The binder covers a patch of helices and loops on D,D-heptose 1,7-bisphosphate phosphatase from Alphaproteobacteria, where prolines and a tryptophan lie among charged side chains and exposed backbone. It is a 63-residue minibinder that meets this surface with its first helix and the loop before it.

Target sequence: MSVSPFLRDAIGCWAEARAHNAERFRGKPALFLDRDGVVIEEKNYIADPKDVRLHGDVAKTIAAVNQLDCPVVIVTNQSGIARGYFDWTAFARVMTRTYDDLAAYGATIDFVYACGFHDSGKGPLGVADHPWRKPNPGMLLEAAADIGLDLVKSVIVGDKAADLAAAKAAGLSNGLLYAQGYGADAKEQSSARALENNAFKVDVIERLTADTIRSLR

Starting binder: LFKAYFKLEIKDPERQREVNIAAYEVYRQGRKIEQKAGIMTPEEAKKEIKKFYKLLKELEKLI

Here is the predicted structure of the unmutated complex.
């Protein structure tokens, strides 16, 4: 399977549109999800489909959101590409396994954005502070431009404070720190709560449910 | 040239959002020009460069 169609800049900006009839999403909020530690269990630099394990509560929530006119959008830092730990073909295989496992829950991912840049990379991938690398808002802003999203009403779910920081910088009003993986760490939760202000609300959640994302309605 | 994200801290959250979007649109247009270099006609290139100039002016106006 060729991965070059998804590489918007030919090397490190993965943008994948999976949804049919995407026009229904114009003007709507999105559910933004980190992949590692949120959709799937965190195992650091996952490159083998056999390592994919879903968080079942997240999978069920994705299925519930799929019944709305709100897209489900993955935004994921994949520094393993720049570090040379795996290539985009390996990333694609992990994503295919993730899609297949989600299908058993009746859940689908509508869009995927992934950043392969990191300052440790040699050559073109060795970019410090790339616009797409969270906590920079680039992947969320790209998704909004591509789809026509209402970012203010959108929600991010991440397991790191950097995920919520990216959403705050993109102009979202709501960030959920998923208290699994890195999000179970008290220091990570404290860093996430420090992002809160009058324009950006932060909640730490043990489980993701349709009730925790009610603001998408 | 446009590999690092252009950032400015603005105190007003709504204006901060406008600056962040404008800065990102400059990056997106630069990426488009870079990706299409060598396959654009001179007329297309001039058009895309004019768009880039306009986006830079819009960012400057917000600062």
């Amino acid at each position: 399977m060729s991965v070059s169609p998804f590489l918007r800049d030919a090397i490190g900006c993965w943008a994948e549109a999976r949804a049919h009839n995407a026009e229904r999403f114009r003007g709507k909020p999105a559910l933004f999800l980190d992949r590692d530690g949120v959709v799937i269990e965190e195992k650091n630099y996952i490159a083998d489909p056999k390592d994919v394990r879903l968080h079942g509560d997240v999978a069920k929530t994705i299925a519930a959101v799929n019944q709305l006119d709100c897209p489900v959008v993955i935004v994921t830092n994949q520094s393993g590409i720049a570090r040379g730990y795996f290539d985009w073909t390996a990333f694609a295989r992990v994503m295919t396994r993730t899609y297949d496992d989600l299908a058993a829950y009746g859940a689908t991912i509508d869009f995927v954005y992934a950043c392969g840049f990191h300052d440790s990379g040699k050559g073109p991938l060795g970019v410090a502070d790339h616009p797409w690398r969270k906590p920079n808002p680039g992947m969320l802003l790209e998704a909004a431009a591509d789809i026509g999203l209402d970012l203010v009403k959108s929600v991010i779910v991440g397991d790191k404070a950097a995920d919520l920081a990216a959403a705050k910088a993109a102009g979202l009003s709501n960030g959920l720190l998923y208290a699994q993986g890195y999000g179970a760490d008290a220091k990570e939760q404290s860093s996430a709560r420090a992002l809160e202000n009058n324009a950006f609300k932060v909640d730490v959640i043990e489980r993701l449910t349709a009730d925790t994302i009610r603001s998408l309605r | 040239l446009f590999k690092a994200y252009f950032k400015l801290e603005i105190k007003d959250p709504e204006r901060q959002r406008e600056v962040n979007i404008a800065a990102y649109e400059v990056y997106r247009q630069g990426r488009k020009i870079e990706q299409k270099a060598g396959i654009m006609t001179p007329e297309e290139a001039k058009k895309e460069i004019k768009k880039f100039y306009k986006l830079l002016k819009e960012l400057e106006k917000l600062i």

All structures and binding effects here come from computation, not from measurement. Each mutant is made from the running best, initially the starting binder.

## Mutant 1: R28N

Binder R28, in the first helix, forms salt bridges with target E142 and D146. The R28N variant is predicted to engage the target less strongly than the running best, and is dropped. Asparagine manages a hydrogen bond to E142, but a short, neutral amide is probably a poor substitute for a positive charge beside these acids.

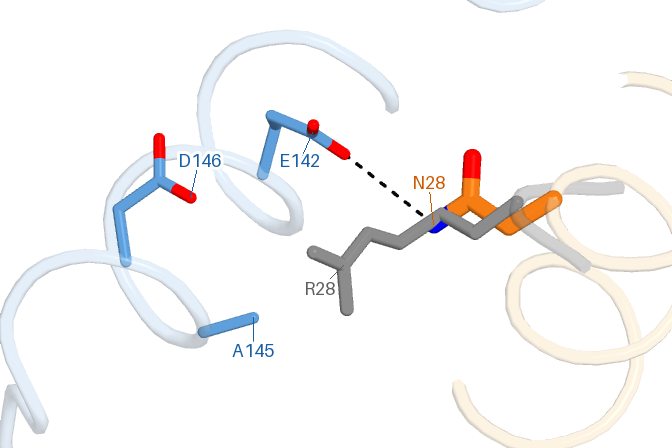
R28N near target E142, A145 and D146, with the old side chain gray, the new one orange and target residues blue. In every panel, a dashed line is a polar contact in that particular model; the discussion ignores those that don't recur across predictions.

## Mutant 2: Y27K

Binder Y27, in the same helix, rests against target P131. Per the model, Y27K probably lowers affinity sharply, so tyrosine stays. The mutant cannot be placed reliably on the target, leaving its contacts unknown. Aromatic rings stack well on proline, and a flexible, charged lysine presumably lacks the flat face required.

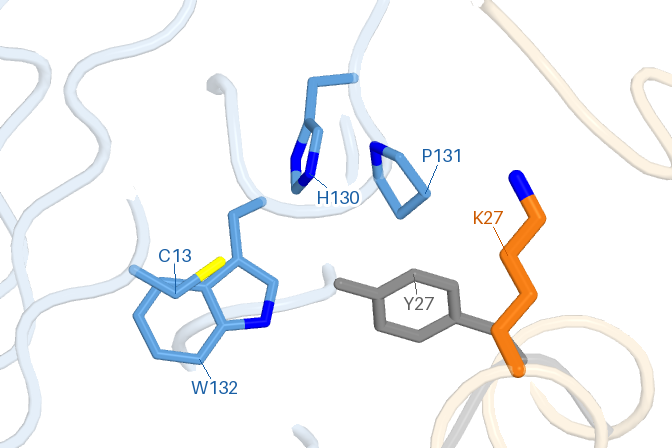
Y27K with target C13, H130, P131 and W132.

## Mutant 3: Y27W

This swap enlarges the binder ring that lies on target P131. If the binder undergoes Y27W, its complex is expected to form about as readily, and the running best stands. Tryptophan spreads over target H130, P131 and W132, but salt bridges disappear from binder R28 to target D146 and from binder R31 to target E142. The gains and losses may cancel.

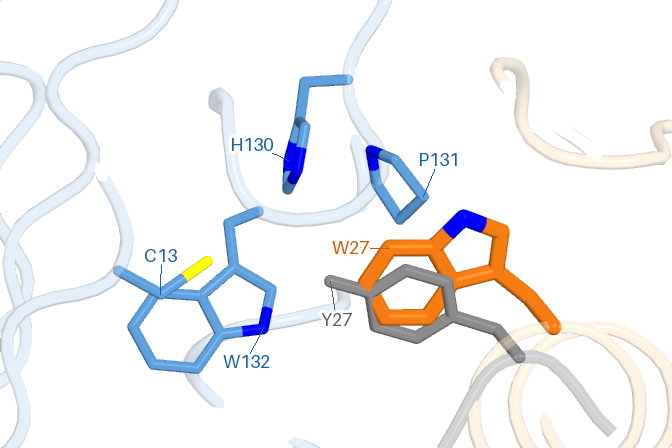
Y27W with target C13, H130, P131 and W132.

## Mutant 4: N20Y

Binder N20, in the first helix, hydrogen-bonds to the backbone of target A169. The prediction for N20Y is greatly weakened affinity, and the swap is discarded. Tyrosine leans on A169 without that bond, suggesting that bulk cannot replace a small, well-placed polar group here.

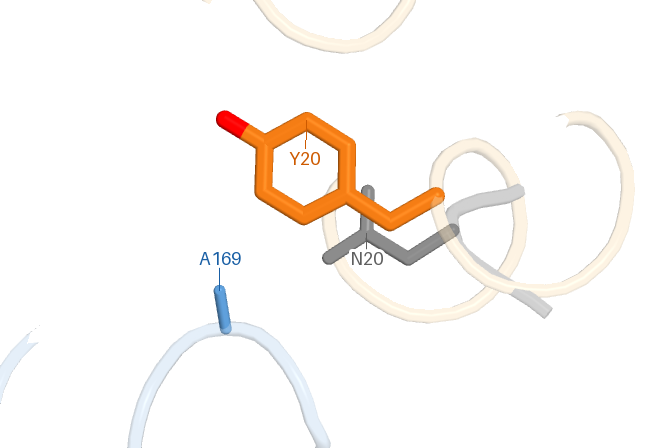
N20Y beside target A169.

## Mutant 5: E9D and Q35E

Binder loop residue E9 has no lasting target contact, while Q35, in the first helix, lies against target D9 and hydrogen-bonds to its backbone. Against the running best, E9D with Q35E likely ties on predicted binding, and neither is kept. The new aspartate stays unengaged, and E35 only grazes target R8 and D9. The glutamine's contacts may matter little, though the swaps are not tested separately.

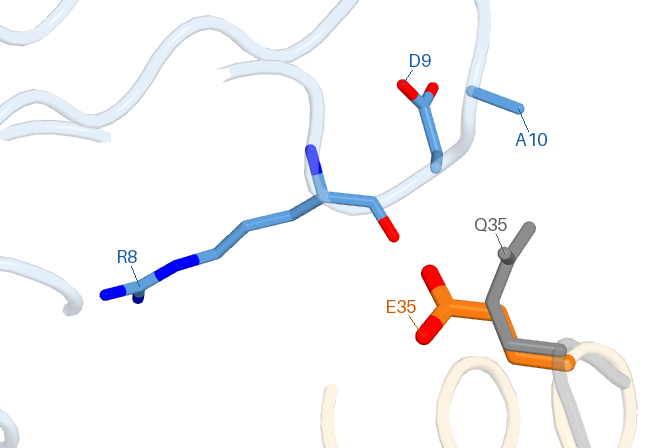
Q35E with target R8, D9 and A10.

## Mutant 6: A4I and V26I

Binder A4, in the loop, brushes target A128, D129 and P131, while V26, in the first helix, has no regular target partner. The A4I and V26I variant is modelled to engage the target about as strongly as the running best, which stays. Neither isoleucine settles against the target, so the added hydrophobic bulk probably goes unused.

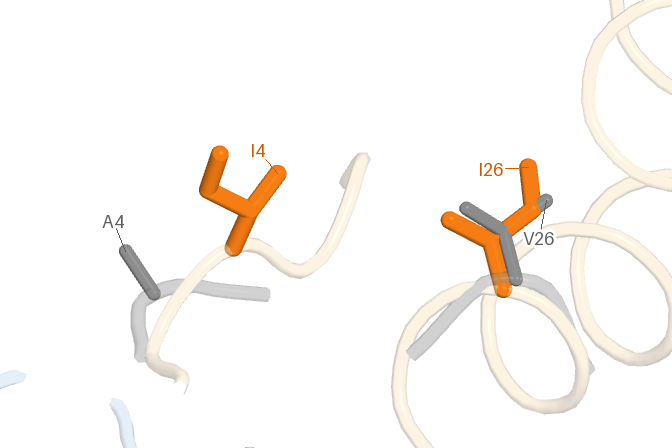
A4I and V26I, with the old binder laid onto the new pose and no target residue near enough to draw.

## Mutant 7: Y24V

Binder Y24, midway along the first helix, nestles among target W132, G138, L141 and E142, hydrogen-bonding to W132, E142 and the G138 backbone. Per the model, Y24V probably lowers affinity by a wide margin, and it is rejected. No trustworthy bound arrangement emerges. Valine has neither the ring nor the hydroxyl, so it likely forfeits packing and hydrogen bonding together.

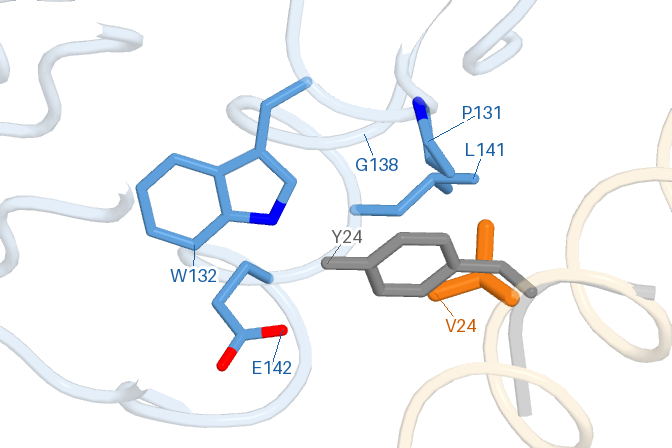
Y24V laid onto the earlier design's pose, with target P131, W132, G138, L141 and E142.

## Mutant 8: R17I

Binder R17, early in the first helix, lies against target V152 and G171 without forming a salt bridge. If the binder undergoes R17I, its complex is predicted to form more readily, and this mutant becomes the running best. Isoleucine sits on target A169 and G171. A compact hydrophobic side chain plausibly suits these small, uncharged residues better than a long, charged one.

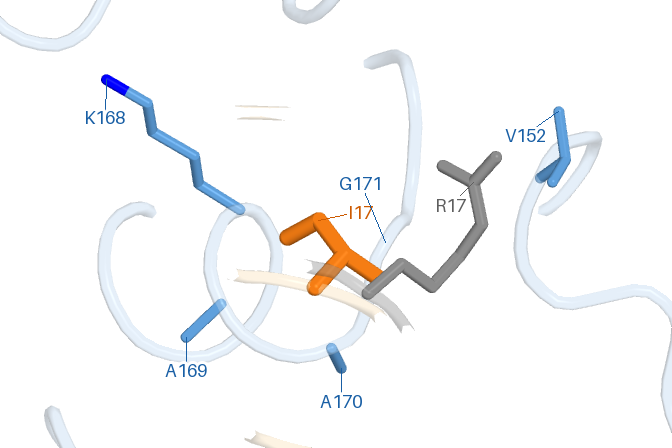
R17I with target V152, K168, A169, A170 and G171.

## Mutant 9: K51E and F52Y

Binder K51 and F52 belong to the second helix and make no sustained target contact. Together, K51E and F52Y improve computed affinity, and both join R17I in the running best. Neither new residue engages the target, but binder F6 now settles on target P131, N136 and P137, while hydrogen bonds from binder K7 and Y27 lapse. An indirect effect on the loop is possible, but the contacts do not show how, or which swap is responsible.

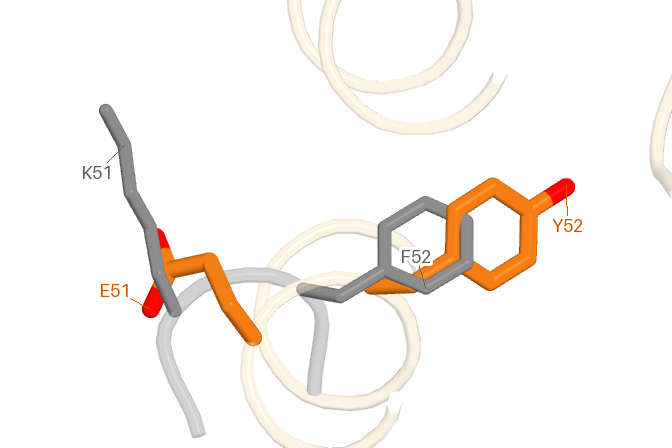
K51E and F52Y, with no target residue near enough to draw.

## Mutant 10: R31K

Binder R31, in the first helix, forms a salt bridge with target E142 and lies against target R8 despite their like charges. Against the running best, R31K likely loses on modelled binding, so arginine remains. Lysine keeps the charge but holds no stable contact. Arginine's longer reach and flat guanidinium group seem to matter beyond charge alone.

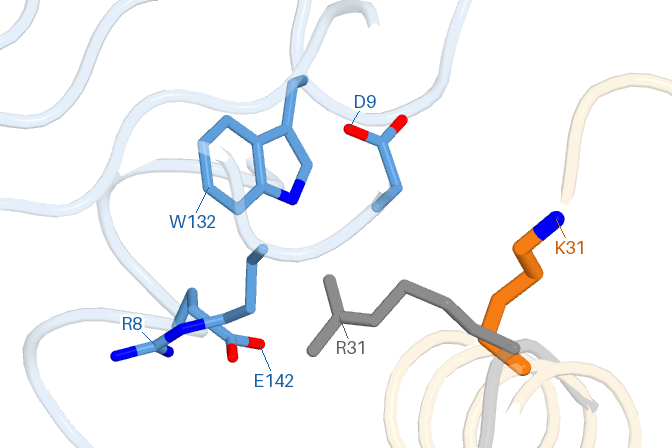
R31K with target R8, D9, W132 and E142.

## Mutant 11: I17L

In the running best, binder I17 covers target A169, A170 and G171. The I17L variant is predicted to engage the target less strongly, and is set aside. Leucine retains A170 and G171 but loses A169. The two side chains are the same size, so isoleucine's branch near the backbone probably gives the better fit.

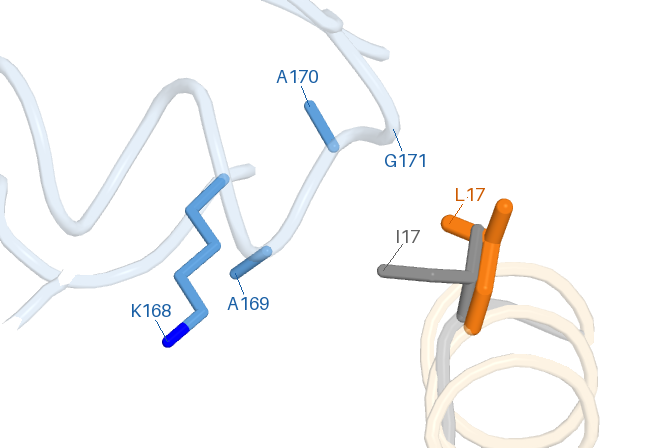
I17L with target K168, A169, A170 and G171.

## Mutant 12: A22V and Y27W

In the binder's first helix, A22 has no persistent target contact and Y27 rests on target P131. Per the model, A22V with Y27W probably lowers affinity, and neither is carried forward. Tryptophan again spans target H130, P131 and W132, valine finds no target partner, and binder F6 loses target L141. The earlier tie for Y27W casts suspicion on A22V, but the running best has since changed, so the cause is unresolved.

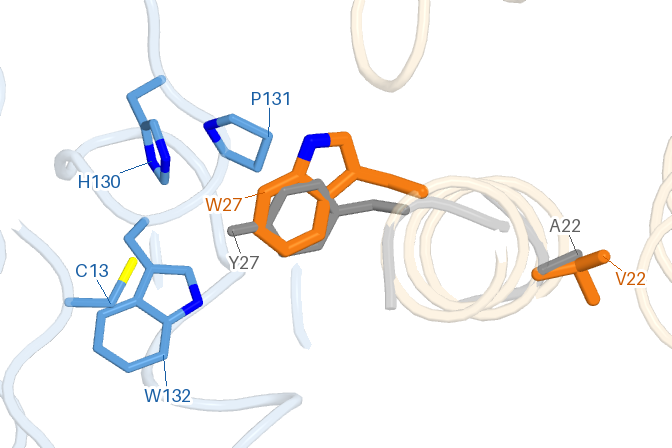
Y27W and A22V with target C13, H130, P131 and W132.

## Mutant 13: K7L and I17S

Binder loop residue K7 now only skims target D129, while I17 covers target A169, A170 and G171. If the binder undergoes K7L and I17S, its complex is expected to form far less readily, so both are discarded. Leucine has no steady hold on the target, and serine hardly reaches the patch that isoleucine covered. Lost hydrophobic packing would fit the other results at position 17, although K7L may contribute.

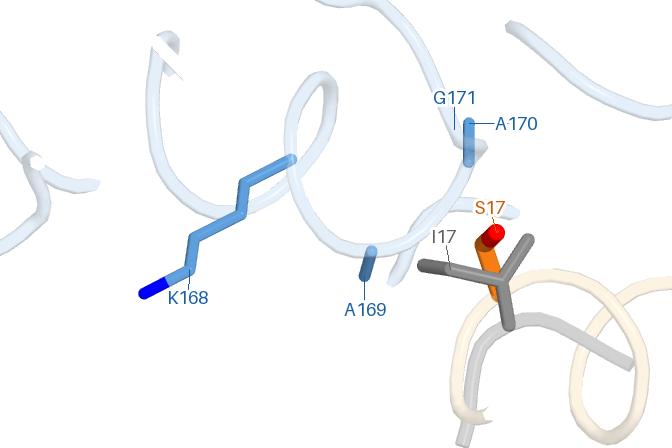
I17S with target K168, A169, A170 and G171.

## Mutant 14: L8I

Binder L8 lies in the loop without a consistent target contact. L8I leaves predicted affinity about as it is, and is not adopted. Isoleucine is likewise unengaged. Binder F6 loses its packing against target P131, N136 and P137, while binder K7 regains a hydrogen bond to N136, so the loop may have alternative arrangements of similar worth.

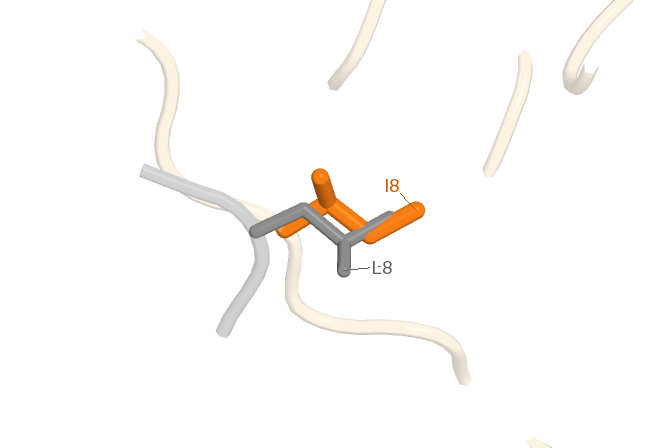
L8I, with no target residue near enough to draw.

## Mutant 15: R31V

Binder R31 pairs with target E142 and flanks target R8. Against the running best, R31V likely loses heavily on computed binding, and is not kept. The model finds no dependable placement for this mutant. Valine removes any repulsion from R8 but cannot form a salt bridge, which, alongside the lysine result, suggests a need for both arginine's charge and its shape.

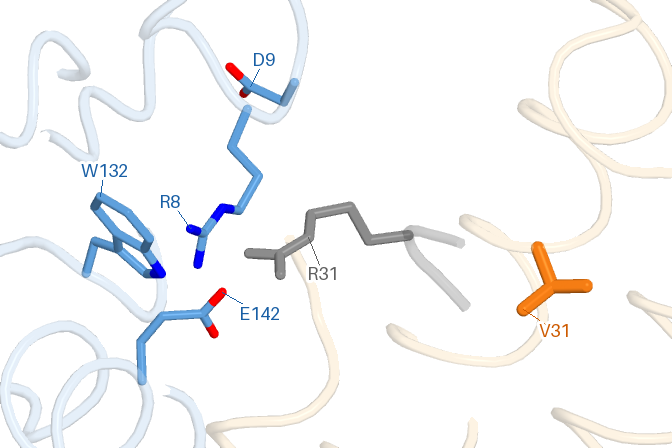
R31V laid onto the earlier design's pose, with target R8, D9, W132 and E142.

## What the target wants

The best design overall is mutant 9, carrying R17I, K51E and F52Y. It is predicted to bind far better than the starting binder, and its interface is modelled with confidence.

Final binder: LFKAYFKLEIKDPERQIEVNIAAYEVYRQGRKIEQKAGIMTPEEAKKEIKEYYKLLKELEKLI

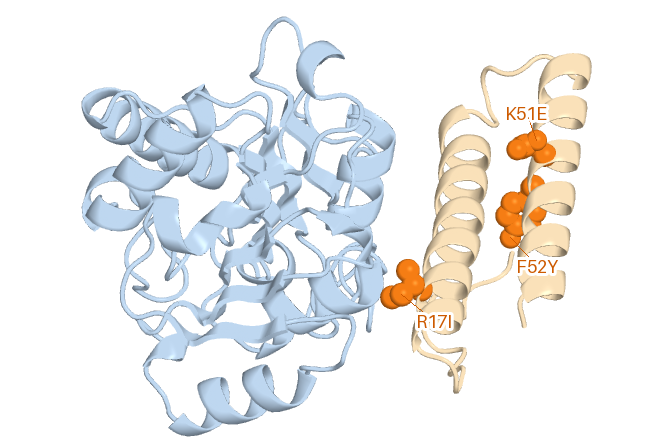
The whole final complex, with the target pale blue, the binder pale orange and the side chains changed by R17I, K51E and F52Y as orange spheres.

The predictions favor an interface carried by one face of the binder's first helix. Isoleucine at 17 fits target A169 to G171, and asparagine at 20 bonds to the A169 backbone. Tyrosine at 24 supplies packing and hydrogen bonds among target W132, G138, L141 and E142. Position 27 favors an aromatic ring over target P131, with no advantage for tryptophan over tyrosine, and arginines at 28 and 31 pair with target E142.

Beyond that helix, binder Y5 and F6 add aromatic packing around target P131, and the predictions favor binder E51 and Y52 as a pair, for reasons that remain unclear. In the binder, they argue against a bulky ring at 20, a small side chain at 24, lysine at 27 and a short, neutral residue at 28. Even conservative swaps, leucine at 17 or lysine at 31, cost predicted affinity, so shape appears to matter here alongside charge and hydrophobicity.